A nanobody against a RelE/ParE family toxin

The surface this nanobody covers lies toward the N-terminus of a RelE/ParE family toxin from a bacterial type II toxin-antitoxin system. It combines a stretch of strand with neighboring helices, and the binder reaches it mainly through its three CDR loops.

Target: MFSIEYYNEAVQRDILALPAPLLARYAGLTRRMTIDGPNLAEPHTKAFGDGLFELRLKATNGIARVFYCTLVGRRIVMLHGSVKKTQTTPVRHRRLAEIRMRNVKKC

Starting binder: QVQLVESGGGLVQPGGSLRLSCAASRSPNGLFLMGWYRQAPGKERESVASHPGEEILFYADSVKGRFTISRDNAKNTVYLQMNSLKPEDTAVYYCTTWDIIQLEESWGQGTQVTVSS

Predicted complex (target, then binder):
Amino acid sequence: MFSIEYYNEAVQRDILALPAPLLARYAGLTRRMTIDGPNLAEPHTKAFGDGLFELRLKATNGIARVFYCTLVGRRIVMLHGSVKKTQTTPVRHRRLAEIRMRNVKKC
Amino acid sequence: QVQLVESGGGLVQPGGSLRLSCAASRSPNGLFLMGWYRQAPGKERESVASHPGEEILFYADSVKGRFTISRDNAKNTVYLQMNSLKPEDTAVYYCTTWDIIQLEESWGQGTQVTVSS
Repeated sequence: MFSIEYYNEAVQRDILALPAPLLARYAGLTRRMTIDGPNLAEPHTKAFGDGLFELRLKATNGIARVFYCTLVGRRIVMLHGSVKKTQTTPVRHRRLAEIRMRNVKKC
Repeated sequence: QVQLVESGGGLVQPGGSLRLSCAASRSPNGLFLMGWYRQAPGKERESVASHPGEEILFYADSVKGRFTISRDNAKNTVYLQMNSLKPEDTAVYYCTTWDIIQLEESWGQGTQVTVSS
């Protein structure tokens, strides 16, 4: 089984502030990740390489993305979450996730 | 850790019905996914149904149309209404929770459901 953790309290707060239907999708998909692993494949996840992933949340009230990475020992770290206004993820959000991934991998 | 207390299992004839209940020991501070897994003899544990706390519900294909999950948030309780039961539904049914604030899972002790003539 895989374990999941939040990068910090700010990431936790931002993800948990998602609207309730998107939070329900987040709960369901993260539960699957603990059993099936970090790559749930499209349409639920996108892999970027180097262990960086994007969780894709879609519900009746909107779209959100949650970036996460994998660490040795079957560990998953949630790096950044945001509500989307478009189908594409702004480069800023991916950049932030990449920075945070490097930080957790140094430890 | 959340303590889970299951009830409602038993022996039933094919075509019959059972209602499982599972009460959690504390109020969810955030969104708890509550749900049911089952494990038949010699098989791996499988997801049956889950209720993330909103209108989005999950059911395994093998139980769609026969099983209904519902939830009473005031009582921290999840229910599984099982209708049109078949021998292949025979298993130990486990109540589970997934806490997205703490990123922790909890499991009940399991309740036996046996569908047999």

Residues are numbered sequentially along each chain, not by an antibody scheme. Every structure and effect here comes from comparing computed complexes, and none is measured. Each mutant is built on the best design so far, the incumbent, and judged against it.

What does E54H do to the predicted strength of the complex? Prediction: it weakens it. In the binder's CDR2, Glu54 rests against the target's Ala20 and Ala24. Histidine keeps only Ala24, and the binder's Ile101 also loses touch with the target's Leu16. The ring may fit this small-residue surface less well than the flexible glutamate. The starting design remains the incumbent.

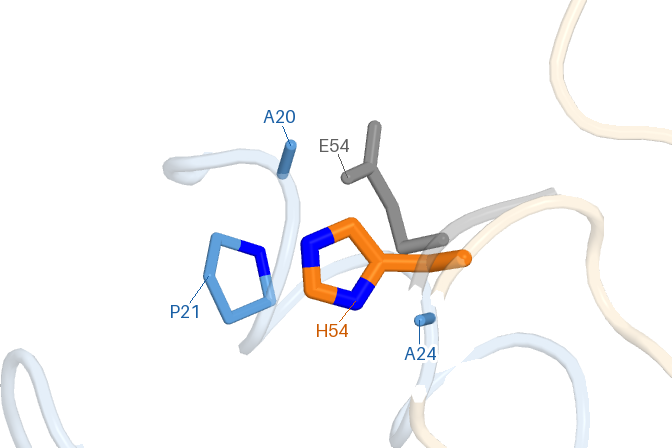
E54H beside the target's Ala20, Pro21 and Ala24, with the old side chain gray, the new one orange and target residues blue. Only one of the repeated predictions is pictured each time, with dashes for its possible hydrogen bonds; the text goes by what most predictions agree on, which may be fewer bonds.

Does predicted binding rise after L103Q? Prediction: no, it falls sharply. Leu103, in the binder's CDR3, lies along the target's strand at Ile4, Glu5 and Tyr6. With glutamine the mutant has no reliable placement on the target. A polar amide is probably a poor replacement for a hydrocarbon next to Ile4 and Tyr6.

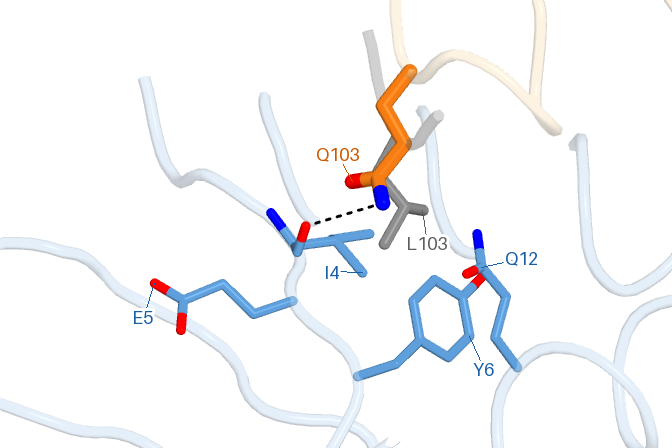
L103Q with the target's Ile4, Glu5, Tyr6 and Gln12.

Would I100E with I101H disrupt modelled binding? Prediction: yes, severely. The binder's Ile100 nestles among the target's Leu16, Leu23, Tyr26 and Ala27, while its neighbor Ile101 touches Leu16. Their backbones hydrogen bond to the target's Tyr6 and Gln12, respectively. The mutant settles into no convincing complex. Burying a charge in that oily pocket is likely costly, though the two substitutions cannot be judged separately.

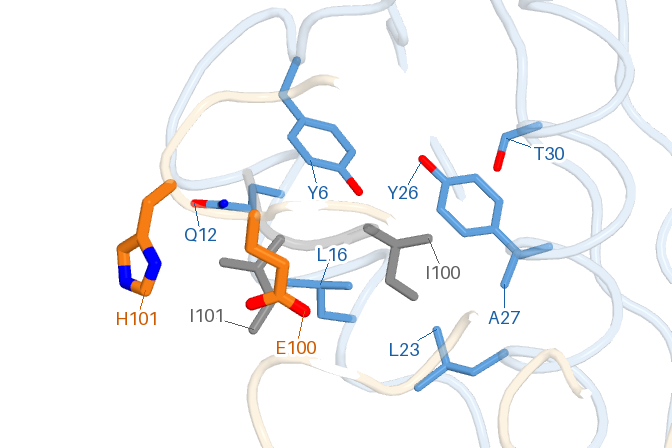
I100E and I101H laid onto the incumbent's pose, near the target's Tyr6, Gln12, Leu16, Leu23 and Tyr26.

Would the mutant carrying L33T and I56V be expected to bind less well than the incumbent? Prediction: yes, far less well. The binder's Leu33, in CDR1, meets the target's Ala27, and its Ile56, in CDR2, leans on the target's Arg25. Both substitutions shorten a nonpolar side chain, and the binding arrangement becomes uncertain. Lost reach could explain this at either position or both.

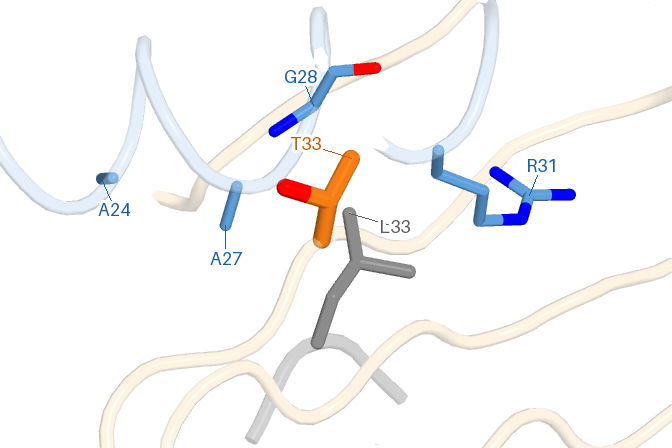
L33T with the target's Ala24, Ala27, Gly28 and Arg31.

Is a colleague right to expect that L103I binds more poorly? Prediction: yes, much more poorly. Isoleucine has leucine's size and nonpolar character, yet the leucine's contacts with the target's Ile4, Glu5 and Tyr6 give way to no dependable docking. Isoleucine branches closer to the backbone, so shape appears to matter here as well as greasiness.

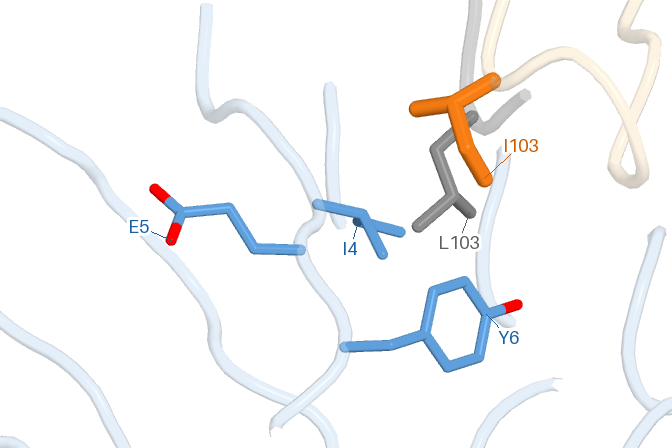
L103I with the target's Ile4, Glu5 and Tyr6.

What do I56R and I100F together do to the modelled strength of the complex? Prediction: they weaken it greatly. Arginine brings a positive charge to the binder position that touches the target's Arg25, and phenylalanine brings a rigid ring to the pocket between the target's Leu16, Leu23 and Tyr26. No trustworthy complex emerges. Repulsion and crowding are both plausible, but neither is tested alone.

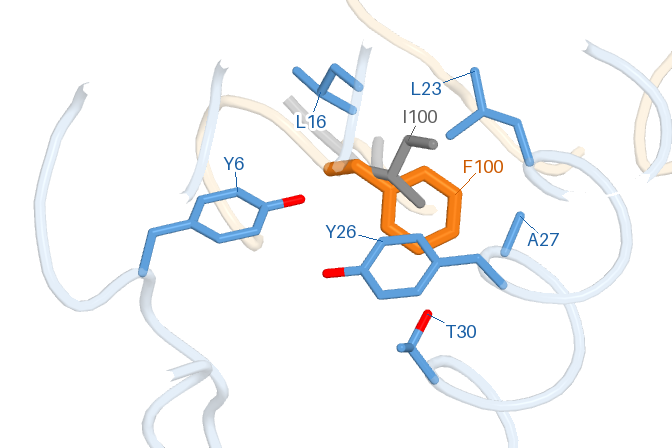
I100F laid onto the incumbent's pose, among the target's Leu16, Leu23, Tyr26 and Ala27.

Does computed binding rise after I100Y? Prediction: no, it drops steeply. This time the binder's Ile100 changes alone, and the mutant cannot be placed with confidence. The pocket formed by the target's Leu16, Leu23, Tyr26 and Ala27 probably lacks room for a large ring tipped with a hydroxyl.

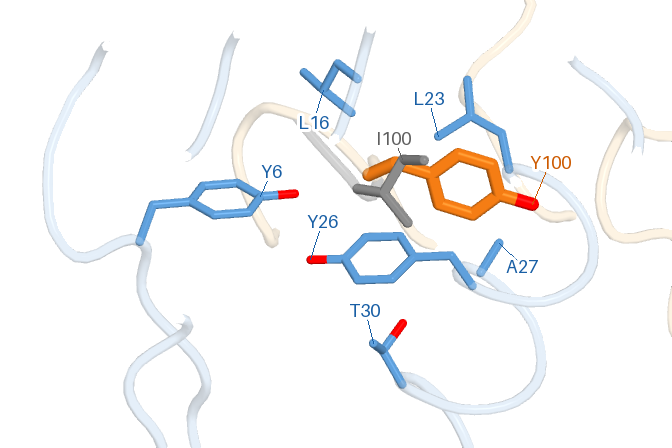
I100Y laid onto the incumbent's pose, among the target's Tyr6, Leu16, Leu23 and Tyr26.

Would L103A disrupt predicted binding? Prediction: yes, badly. Alanine leaves only a methyl group where the binder's leucine spans the target's Ile4, Glu5 and Tyr6, and the complex is no longer well defined. Alanine is unlikely to clash, so the loss suggests that this position needs to supply nonpolar bulk.

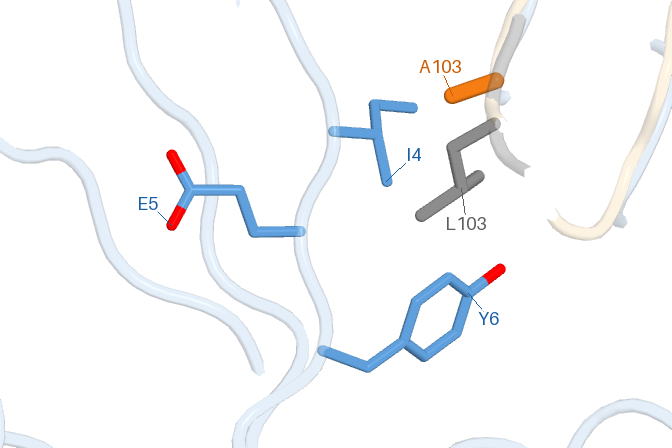
L103A with the target's Ile4, Glu5 and Tyr6.

Would the L103R mutant be expected to bind less well than the incumbent? Prediction: yes, by a wide margin. Arginine might seem a natural partner for the target's Glu5, which the binder's leucine touches, but no reliable complex forms. With the target's Ile4 and Tyr6 on either side, the site seems to need nonpolar packing more than an opposite charge.

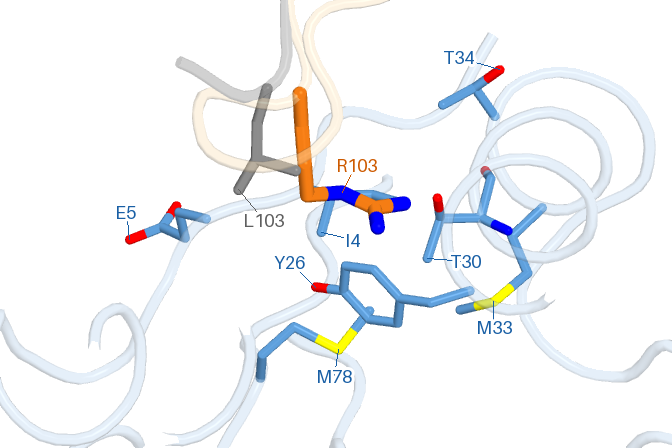
L103R laid onto the incumbent's pose, near the target's Ile4, Glu5, Tyr26, Thr30 and Met78.

A colleague expects I100T to bind more poorly; is that so? Prediction: yes, far more poorly. Threonine keeps isoleucine's branching but is shorter and carries a hydroxyl. The mutant's position on the target is left unresolved, perhaps because threonine underfills the pocket and puts a polar group against the target's Leu16 and Leu23. The starting design is still the incumbent.

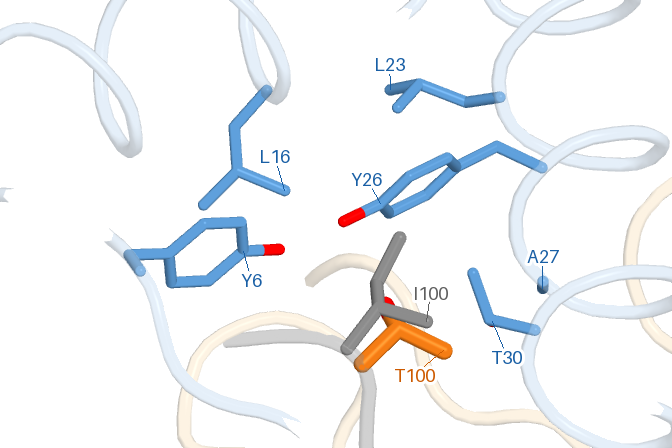
I100T laid onto the incumbent's pose, among the target's Leu16, Leu23, Tyr26 and Ala27.

What do P52L and L103F do to the predicted strength of the complex? Prediction: they strengthen it. The binder's Phe103 keeps the target's Ile4, Glu5 and Tyr6 and also reaches Thr30, while Leu52 in CDR2 touches the target's Ala24, as proline does. Elsewhere, the binder's Glu55 meets Ala20, its Leu57 meets Ala24, and its Thr96 hydrogen bonds to the target's Arg31. In exchange, the binder's Tyr37, Glu54 and Trp98 lose the target's Ile35, Ala20 and Ile4, respectively.

The ring may bridge strand and helix, and removing proline may let CDR2 resettle, but neither substitution can claim the credit alone. Both carry forward in the new incumbent.

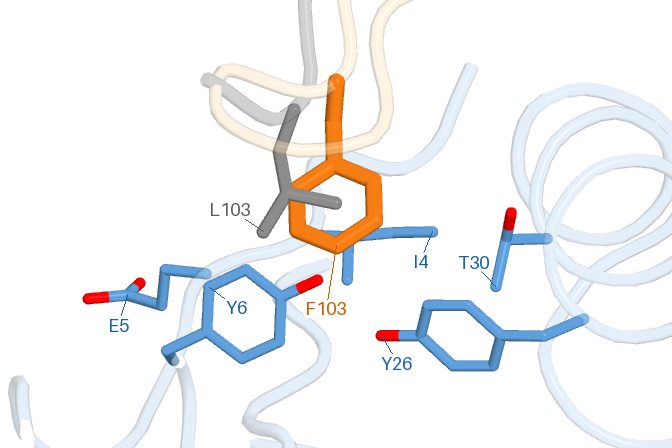
L103F with the target's Ile4, Glu5, Tyr6, Tyr26 and Thr30.

Does modelled binding rise after I101A with F103Y? Prediction: no, it falls a long way. In the incumbent, the binder's Ile101 only grazes the target's Tyr6, Gln12 and Leu16, while Phe103 lies against the strand and Thr30. The mutant lacks a credible docked position. Tyrosine's hydroxyl may be hard to bury, although trimming Ile101 could also be responsible.

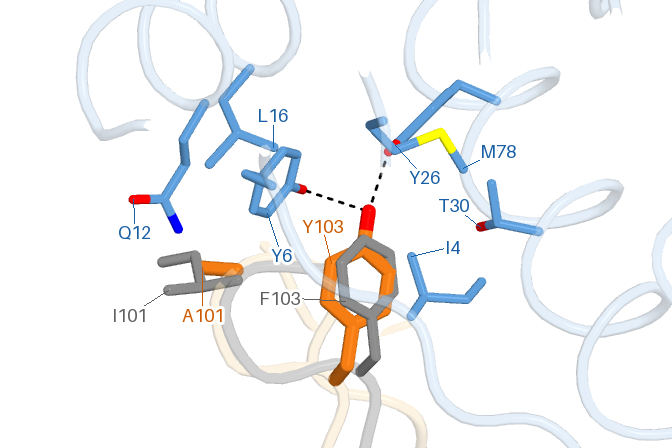
F103Y and I101A with the target's Ile4, Tyr6, Gln12, Leu16 and Thr30.

Would L31R disrupt predicted binding? Prediction: no, it enhances it. The binder's Leu31, in CDR1, now only brushes the target's Leu16 and Leu23, and the arginine makes no lasting contact with the target. The contacts do not explain the gain, though a position this lightly engaged may suit a water-loving side chain. The mutant becomes the incumbent, carrying P52L, L103F and L31R.

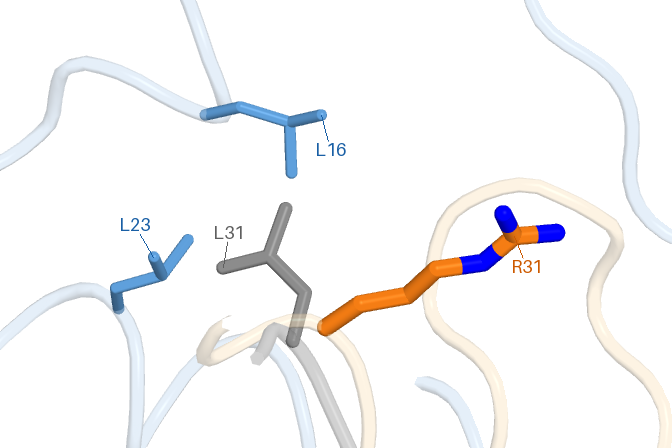
L31R with the target's Leu16 and Leu23.

Would the mutant with L52W and I100L be expected to bind less well than the incumbent? Prediction: yes, less well. The binder's Trp52 adds the target's Ala27 to Leu23 and Ala24. Its Leu100 keeps the backbone hydrogen bond to Tyr6 and the pocket contacts, and adds Tyr26. However, the binder's Glu55, Leu57 and Thr96 lose their packing against the target's Ala20, Arg25 and Arg31, respectively. Local gains may come at the price of shifting the neighbors, though it is unclear which substitution does so.

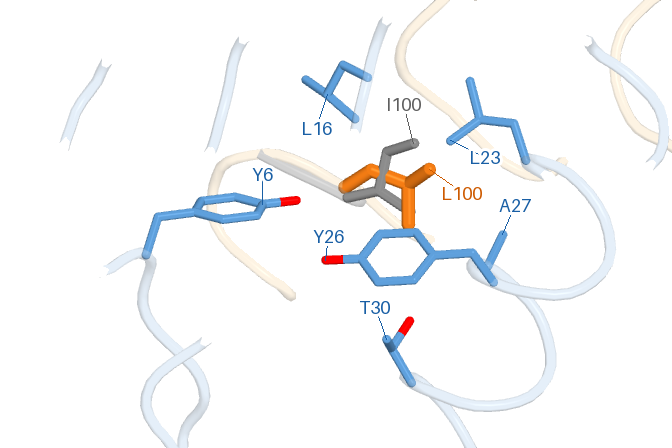
I100L among the target's Tyr6, Leu16, Leu23, Tyr26 and Ala27.

Should we believe a colleague who expects L33Y to bind more poorly? Prediction: yes, it binds much more poorly. The binder's Leu33 sits against the target's Ala27, whereas tyrosine merely skims the target's Arg31. The binder's Glu105 gains packing with that arginine, but its Glu55 and Leu57 part from the target's Pro21 and Arg25. The larger ring may hold the nearby CDR2 away from the helix.

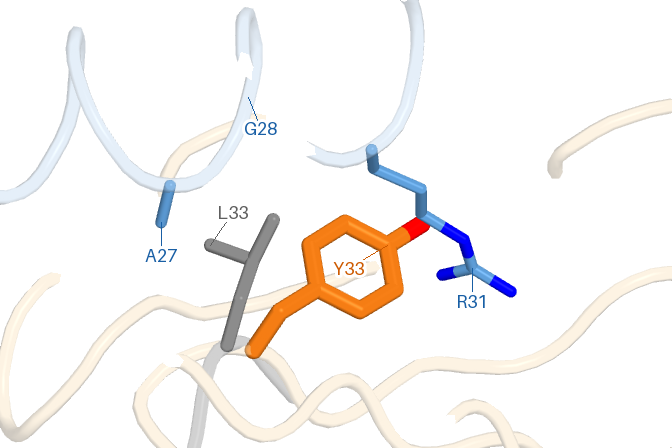
L33Y with the target's Ala27, Gly28 and Arg31.

What does E55R do to the computed strength of the complex? Prediction: it weakens it considerably. Like glutamate, arginine at this CDR2 position touches the target's Ala20 and Pro21. The binder's Arg31 gains the target's Leu16, while its Leu57 loses the target's Arg25. These modest shifts hardly account for the drop. Reversing the charge near a helix bearing Arg25 may contribute.

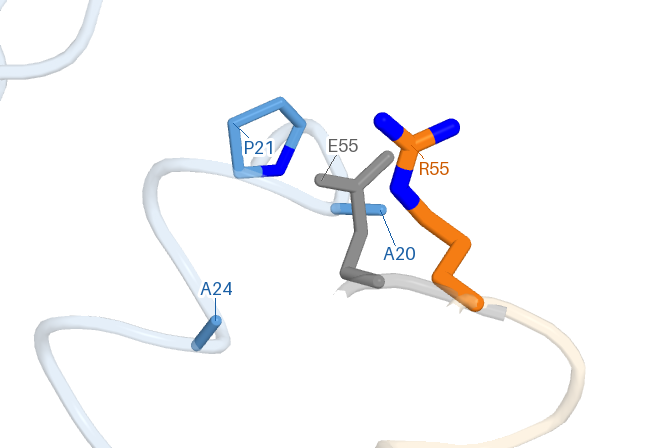
E55R with the target's Ala20, Pro21 and Ala24.

Does predicted binding rise after L33Y with I100L? Prediction: no, it falls markedly. Here the binder's Tyr33 does touch the target's Ala27, and Leu100 again keeps its backbone hydrogen bond and adds Tyr26. The binder's Arg31 and Glu105 gain packing with the target's Leu16 and Arg31, respectively. Yet CDR2 loosens, as Leu52, Glu55 and Leu57 lose the target's Ala24, Pro21 and Arg25. Since L33Y alone does similar harm, it is the likelier cause, and I100L does not rescue it.

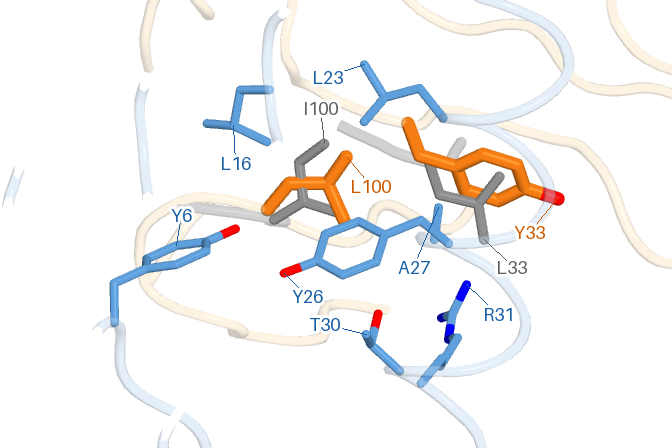
I100L and L33Y with the target's Leu16, Leu23, Tyr26, Ala27 and Arg31.

The best design overall carries L31R, P52L and L103F. It is predicted to bind far better than the start, with a confidently modelled interface.

Final binder: QVQLVESGGGLVQPGGSLRLSCAASRSPNGRFLMGWYRQAPGKERESVASHLGEEILFYADSVKGRFTISRDNAKNTVYLQMNSLKPEDTAVYYCTTWDIIQFEESWGQGTQVTVSS

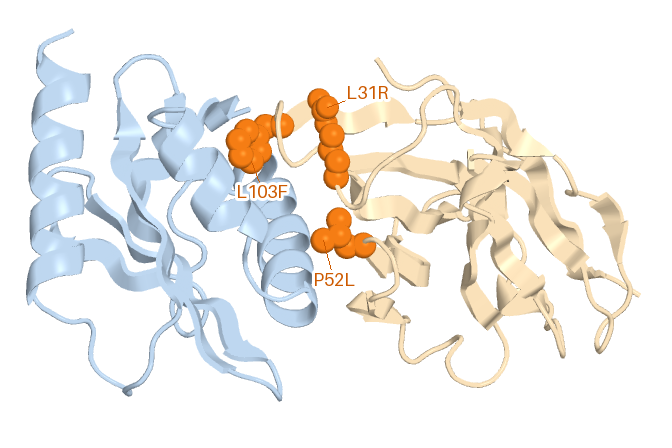
The final complex, with the target pale blue, the binder pale orange and the side chains that differ from the start as orange spheres.

For this target, the predictions favor a CDR3 anchored by well-fitted nonpolar side chains. Binder position 100 suits isoleucine, filling the pocket at the target's Leu16, Leu23 and Ala27 while its backbone bonds to Tyr6. Leucine preserves that arrangement but appears only in poorer double mutants. Position 103 suits leucine or, alongside Leu52, phenylalanine against the target's strand. The binder's Ile101 stays against the target's Gln12 and Leu16. Three further binder residues contribute without having been varied: Trp98 packs and hydrogen bonds at the target's Ala27 and Thr30, Thr96 hydrogen bonds to the target's Arg31, and Glu105 forms a salt bridge with it.

Along the helix, the favored binder has leucines at 33, 52 and 57, glutamates at 54 and 55, and arginine at the peripheral position 31. The predictions argue against tyrosine or threonine at 100, against small, polar, charged or beta-branched residues at 103, and against tyrosine at 33, histidine at 54 and arginine at 55. They also discourage added bulk that wins a contact locally while CDR2 loses its hold on the helix.